Student: The target is a DUF3781 domain-containing protein.

Target sequence: MGVETAASEELIAGLSKLHTTKLGAERIRRNLSLESEDDVVGWCREQITNPDVKISRKGKNFYVYLDGCEITIHARSCSIITAHVVFKRE

Starting nanobody: EVQLVESGGGLVQPGRSLTLSCAASGFSVSRVQMGWYRQAPGKQRELVAAIFNKIIYYADSVKGRFTISRDNAKNSIYLQMNSLRPEDTALYYCARILVGDYSDDYAYWGQGTQVTVSS

This is the structural model for those sequences.
């Protein structure tokens, strides 16, 4: 079982704890140009559960990649730290 | 089923314009990153322009000449190509861009539409 598979299982098991702070939500909305009404946590959960998603664990964070976006989640707390658009693979 | 259908390619003289269209089905273009890539003979496929929500990227070689746009009602994206040059000659692909599964499989691709710029 690879590191990405184990990270996916770990994050999915913790989805009920997925949350962010008020400032985190505002940052994500700004970074992704989302509307002020958009459910940031719901949007992130939708990405995590999509079968095309790629999830990796590096240090204390999960990194979630889908649809040209990268979401950073603190693994222990399941707190969404940030998200942003990636146009080129780095 | 995800489908991407490009159209609008053709043979044009340098300095002229073309508009490429991409009709998408099986997903909403408004919720994902979409892009245009091109591949000239003997060269690697390169990203030309991309759009996610209101955020837009252009390759340096096309800035100021090409414009990507999205029509959510028609579930389509477009590439307006002005001031075309011979070096713009390529097969142009519409793509739904995925990040994270990034070997040869990190996008859904259309079949491509040929753009040829020559005298």
């Amino acid at each position: 079982m690879g590191v990405e598979t184990a990270a996916s299982e770990e994050l999915i098991a913790g989805l009920s704890k997925l949350h962010t702070t008020k400032l985190g939500a505002e940052r994500i909305r700004r970074n992704l140009s989302l509307e002020s009404e958009d459910d940031v946590v719901g949007w992130c959960r939708e990405q995590i559960t999509n079968p095309d998603v790629k999830i990796s664990r590096k240090g204390k964070n999960f990194y979630v990649y889908l649809d040209g976006c990268e979401i950073t989640i603190h693994a222990r707390s399941c707190s969404i730290i940030t998200a942003h658009v990636v146009f080129k693979r780095e | 089923e995800v489908q991407l259908v490009e159209s609008g390619g053709g043979l044009v003289q340098p300095g002229r314009s073309l508009t490429l269209s991409c009709a998408a089905s099986g997903f909403s273009v408004s919720r994902v990153q979409m892009g245009w890539y091109r591949q000239a003979p003997g060269k690697q496929r390169e990203l030309v322009a991309a759009i996610f929500n209101k955020i837009i990227y252009y390759a340096d070689s096309v800035k100021g000449r090409f414009t990507i746009s999205r029509d959510n009602a028609k579930n389509s994206i477009y590439l307006q190509m002005n001031s075309l040059r011979p070096e713009d000659t390529a097969l142009y692909y519409c793509a739904r861009i995925l990040v994270g599964d990034y070997s040869d499989d990190y996008a859904y691709w259309g079949q491509g539409t040929q753009v040829t710029v020559s005298s």

Tutor: Every structure and effect on binding discussed here is computed rather than measured.

Student: Numbering each chain sequentially, the first trial changes binder isoleucine 55 to tyrosine. This CDR2 residue rests against target Leu32, Ser33 and Phe87. What happens?

Tutor: It scores below the starting design, which remains the reference, our best so far. No reliable pose emerges, but the ring may be too bulky here.

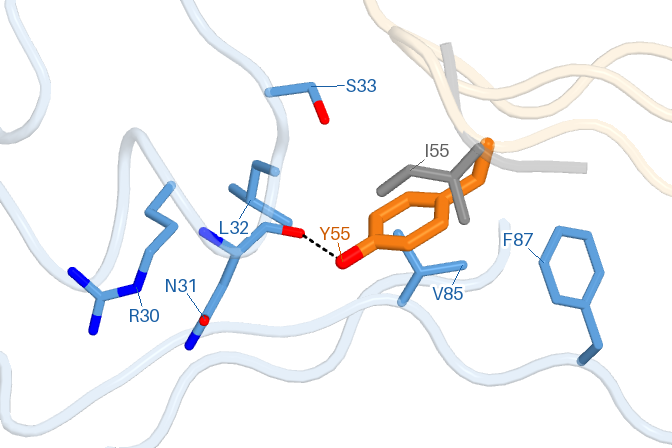
Isoleucine 55 (gray) to tyrosine (orange), with target residues including Leu32, Ser33 and Phe87 in blue. Dashes in these pictures mark polar contacts in a single prediction; the text counts only contacts that most of the models share.

Student: In CDR3, Arg96 forms a salt bridge with target Asp67. What about arginine 96 to serine?

Tutor: Predicted binding is weaker, and the binder's placement is uncertain. Short, neutral serine cannot supply that charge pair, which probably explains the loss.

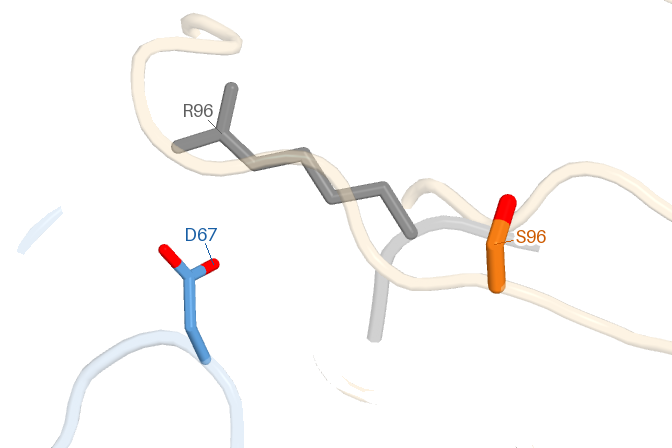
Arginine 96 to serine, beside target Asp67.

Student: And valine 99 to tryptophan? The valine lies against target Gly68.

Tutor: That ranks better and becomes the reference. Trp99 hydrogen-bonds to the target's Asp52 backbone and contacts its Lys54 and Tyr65. Binder Leu98 gains backbone hydrogen bonds with target Asp67 and Gly68. These additions seem to outweigh a lost salt bridge between binder Asp101 and target Lys54.

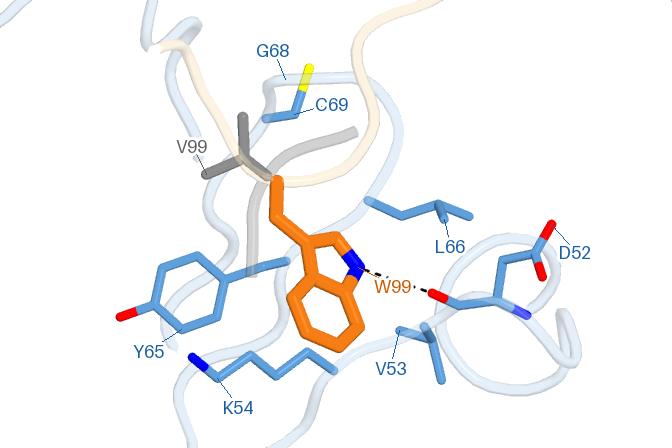
Valine 99 to tryptophan, with target Asp52, Lys54, Tyr65 and Gly68.

Student: Binder Ile51 only grazes target Phe87. How does isoleucine 51 to methionine fare?

Tutor: It ranks about level, so the reference stays. Methionine makes just as little contact, suggesting this side chain contributes little to the interface.

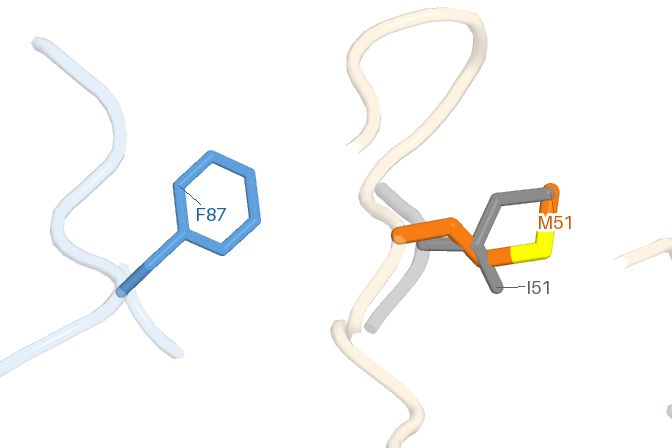
Isoleucine 51 to methionine, near target Phe87.

Student: Next come asparagine 53 to glutamine and arginine 96 to glutamate together. Asn53 hydrogen-bonds to the target backbone at Leu32 and Ser33, while Arg96 pairs with target Asp67.

Tutor: The calculation strongly disfavors the pair and finds no dependable pose. Glutamate probably repels Asp67, consistent with the serine result, but the effect of the longer glutamine cannot be separated out.

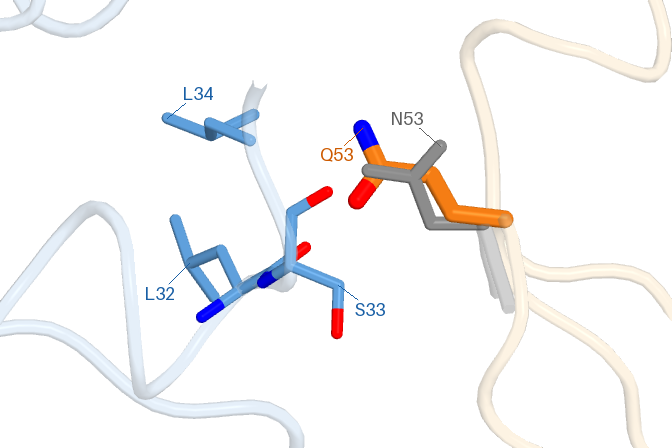
Asparagine 53 to glutamine, overlaid on the earlier design's pose, near target Leu32 and Ser33.

Student: What about tryptophan 99 to proline, where the tryptophan meets target Asp52, Lys54 and Tyr65?

Tutor: Predicted affinity is far lower, with no trustworthy placement. Proline lacks the broad ring and its hydrogen-bond donor, and may also bend the loop unfavorably.

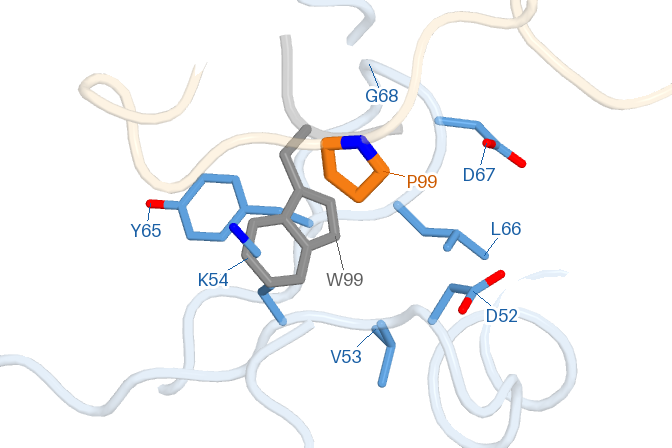
Tryptophan 99 to proline, with target Asp52, Lys54 and Tyr65.

Student: Binder Leu98 touches target Asp52 and bonds backbone to backbone with Asp67 and Gly68. What does leucine 98 to glycine do?

Tutor: It scores far below the reference, and the pose is unresolved. Glycine can form backbone hydrogen bonds, but its flexibility may leave the loop poorly organized for them, and it offers no side chain for packing.

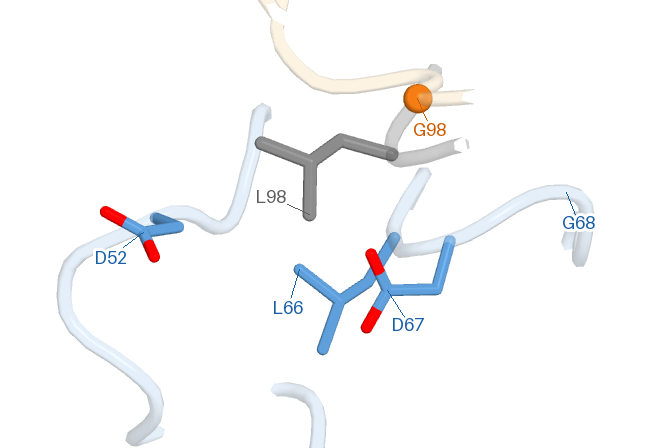
Leucine 98 to glycine, with target Asp52, Asp67 and Gly68.

Student: How about isoleucine 55 to valine, back at the contact with target Leu32, Ser33 and Phe87?

Tutor: That ranks worse. Valine touches target Val85 and Phe87 but loses Leu32 and Ser33. Taken with the tyrosine result, this suggests that the site needs a particular size and shape.

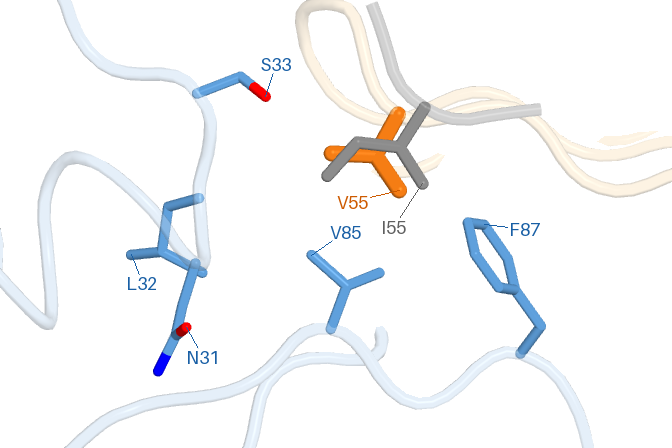
Isoleucine 55 to valine, among target Leu32, Ser33, Val85 and Phe87.

Student: The next trial combines arginine 31 to aspartate with tyrosine 57 to methionine. Arg31 brushes target Trp43 and Asp67, and Tyr57 leans on target Phe87.

Tutor: Predicted binding is much weaker, without a reliable model of the complex. A negative charge near Asp67 could be responsible, as could losing an aromatic partner for Phe87, or both.

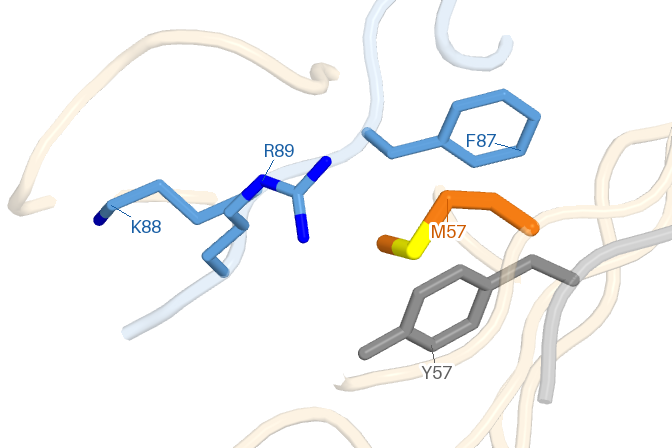
Tyrosine 57 to methionine, beside target Phe87, Lys88 and Arg89.

Student: And glycine 100 to valine? The glycine hardly reaches target Gly68 and Val86.

Tutor: The calculation favors it, making it the reference. Val100 lies along target Val86, Phe87, Lys88 and Arg89, and its backbone hydrogen-bonds to Arg89. Covering that stretch apparently outweighs the losses: binder Ile97's backbone bond to target Gly68, and Trp99's contacts with target Asp52 and Tyr65.

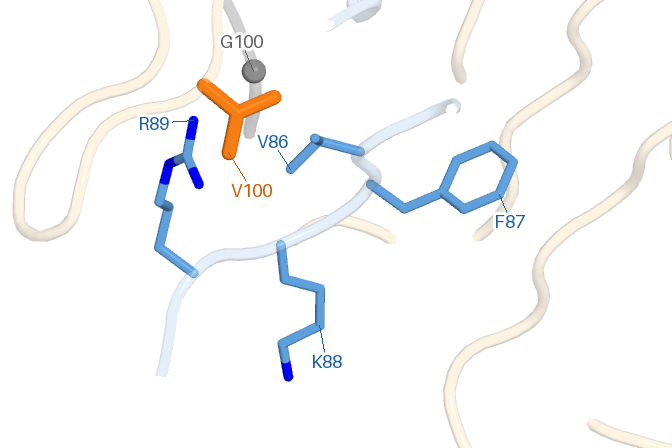
Glycine 100 to valine, alongside target Val86 through Arg89.

Student: Binder Ala50 sits against target Phe87. What follows from alanine 50 to histidine?

Tutor: Predicted affinity is lower. Histidine reaches target Phe87 and Lys88, and some contacts appear elsewhere, but binder Leu47 and Val100 both lose Phe87. The larger residue may displace its neighbors around that ring.

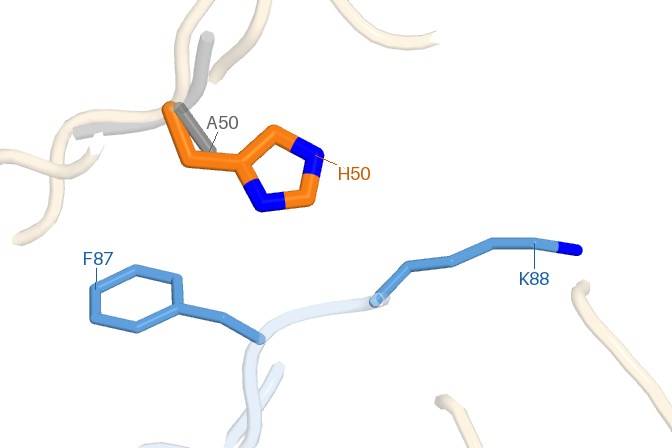
Alanine 50 to histidine, with target Phe87 and Lys88.

Student: The binder's own Lys54 makes a salt bridge with target Glu35. What about lysine 54 to aspartate?

Tutor: The ranking is essentially unchanged, and the reference keeps lysine. Aspartate merely skims target Ser33, while binder Asp101 regains its salt bridge with target Lys54. Either that compensates or the Glu35 pairing matters little.

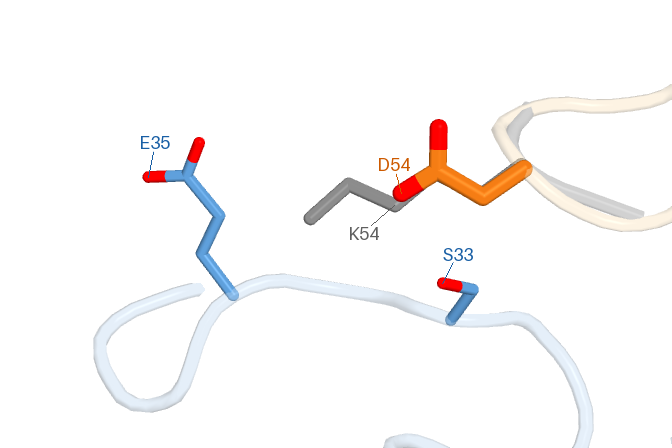
Binder lysine 54 to aspartate, near target Ser33 and Glu35.

Student: Binder Trp99 now rests on target Lys54. How does tryptophan 99 to glutamate compare?

Tutor: It ranks far worse. Glutamate forms no salt bridge with that lysine and has only marginal contact with target Tyr65 and Gly68. Like valine and proline, it probably lacks the broad surface that suits this spot.

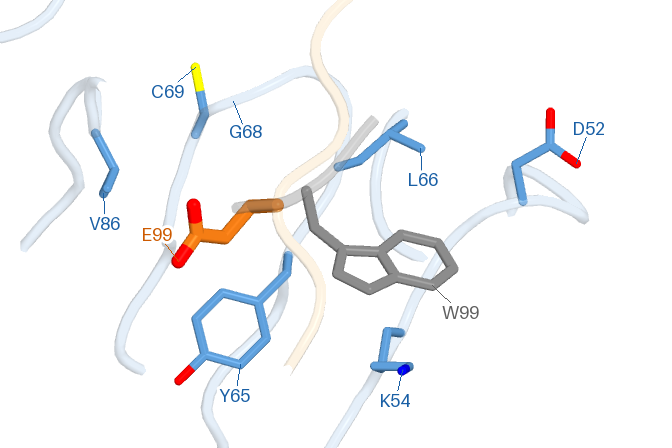
Tryptophan 99 to glutamate, with target Lys54, Tyr65 and Gly68.

Student: In CDR1, Gln33 hydrogen-bonds to the target backbone at Gly68 and Val86 and touches Phe87. What of glutamine 33 to tryptophan?

Tutor: It is heavily disfavored by the calculation, and no clear pose results. Glutamine's slim amide can bridge two backbone sites, an arrangement the bulky indole probably cannot reproduce.

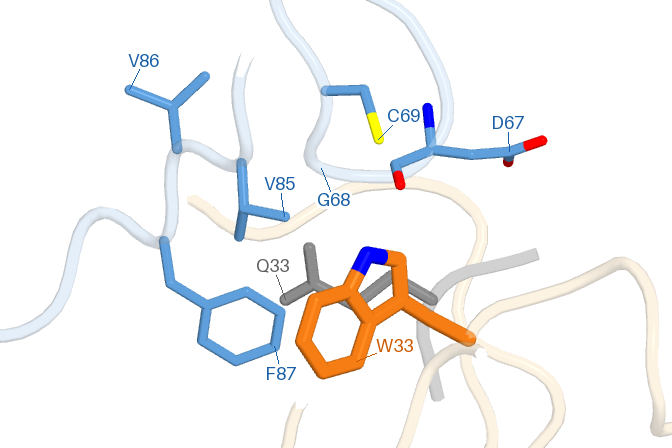
Glutamine 33 to tryptophan, with target Gly68, Val86 and Phe87.

Student: Next is isoleucine 97 to threonine. The isoleucine now makes only glancing contact with target Asp67 and Gly68.

Tutor: This scores above the reference and replaces it. Thr97 settles against Gly68 and restores the backbone hydrogen bond there. Binder Gln33, Tyr37 and Leu47 gain bonds to the target backbone at Asp67, Lys88 and Arg89, respectively, although Val100 loses some contacts. The smaller side chain may let the binder seat more closely.

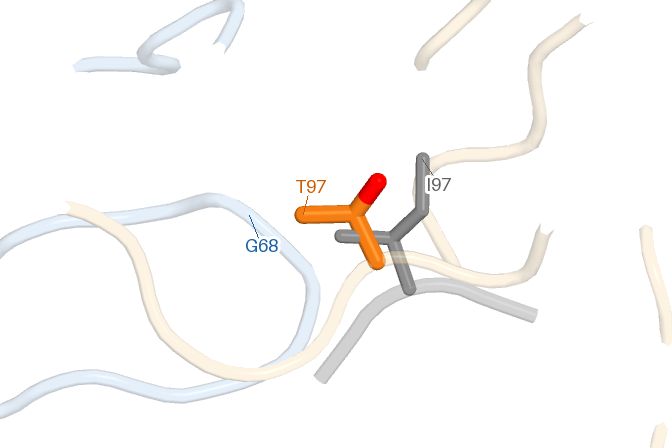
Isoleucine 97 to threonine, beside target Gly68.

Student: What about isoleucine 55 to aspartate? The isoleucine still touches target Leu32, Ser33 and Phe87.

Tutor: Predicted affinity is much lower. Aspartate contacts target Val85 and Phe87, and the new bonds from binder Tyr37 and Leu47 disappear. It loses Leu32 and Ser33, as valine does, and probably pays an extra price for placing a charge against nonpolar side chains.

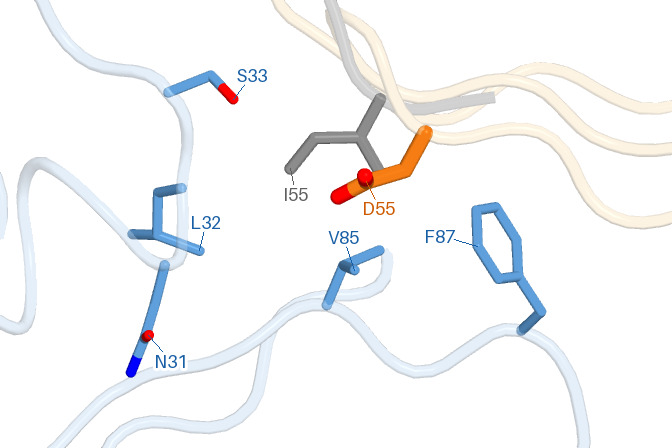
Isoleucine 55 to aspartate, among target Leu32, Ser33, Val85 and Phe87.

Student: Now take phenylalanine 52 to tyrosine with aspartate 101 to glycine. Phe52 nestles against target Leu32, Cys69 and Val85. Asp101 touches target Tyr65 and lies near the similarly charged Glu70.

Tutor: Together they score about the same as the reference, so neither is kept. Tyr52 retains the same partners, Gly101 scarcely meets Tyr65, and binder Gln33 and Thr97 each lose a backbone bond. Relief of charge repulsion might offset a cost from the added hydroxyl, but both changes could simply be neutral.

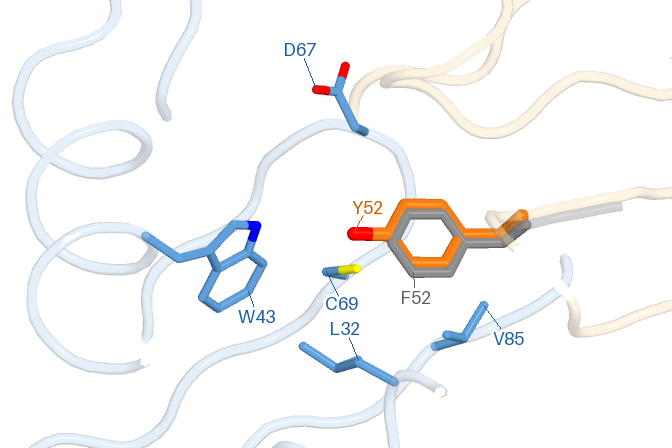
Phenylalanine 52 to tyrosine, with target Leu32, Cys69 and Val85.

Student: And leucine 98 to methionine, again with aspartate 101 to glycine? Leu98 has its backbone bonds to target Asp67 and Gly68, and Asp101 remains by target Tyr65 and Glu70.

Tutor: Predicted binding is stronger, and both changes enter the reference. Met98 keeps those bonds and adds packing against target Asp52, while Gly101 only brushes target Tyr65 and Arg89. Methionine's reach and the removal of a charge near Glu70 may both help, but neither change is tested alone.

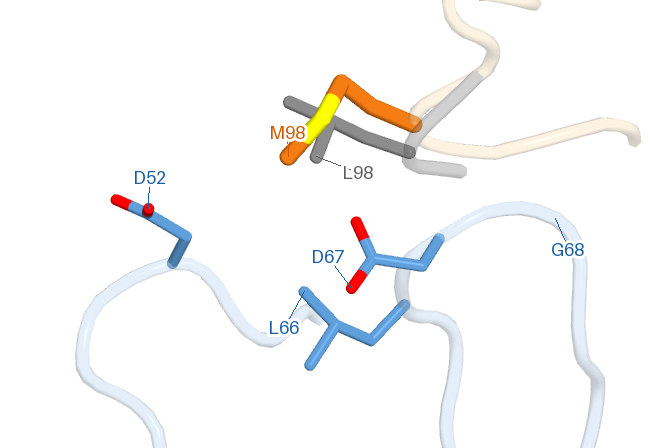
Leucine 98 to methionine, with target Asp52, Asp67 and Gly68.

Student: Which design ranks best overall?

Tutor: That one, which scores far above the start and has a confidently predicted interface. It carries Thr97, Met98, Trp99, Val100 and Gly101, all in CDR3.

Final sequence: EVQLVESGGGLVQPGRSLTLSCAASGFSVSRVQMGWYRQAPGKQRELVAAIFNKIIYYADSVKGRFTISRDNAKNSIYLQMNSLRPEDTALYYCARTMWVGYSDDYAYWGQGTQVTVSS

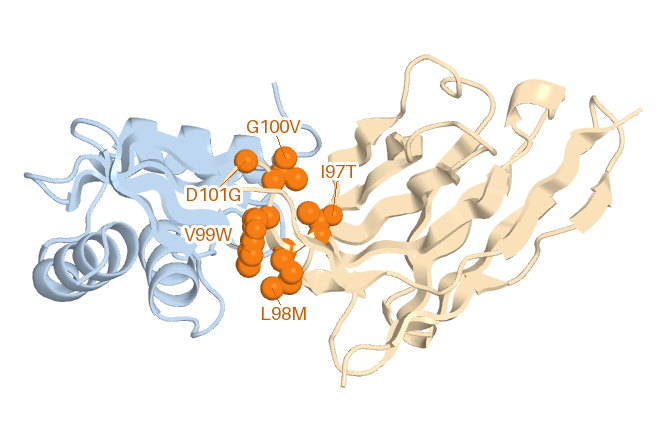
The final complex, with the target pale blue, the binder pale orange and side chains that differ from the start as orange spheres.

Student: So what does this target want from a binder?

Tutor: The predictions favor a CDR3 whose backbone pairs with target Asp67 and Gly68, supported by positively charged Arg96 opposite Asp67. Along that loop they favor compact threonine at 97, a substantial side chain at 98, a large aromatic at 99 and a small hydrophobic residue at 100. Methionine at 98 and glycine at 101 are supported only as a pair.

Elsewhere, they favor keeping binder Gln33 for its hydrogen bonds to the target backbone, and well-fitted nonpolar residues around target Leu32, Val85 and Phe87: small Ala50, an aromatic ring at 52 and isoleucine at 55. Binder positions 51 and 54 tolerate the changes tried.

The calculation disfavors removing the positive charge at 96, glycine at 98, proline or glutamate at 99, extra bulk at 33, 50 or 55, and a shorter or, especially, acidic side chain at 55.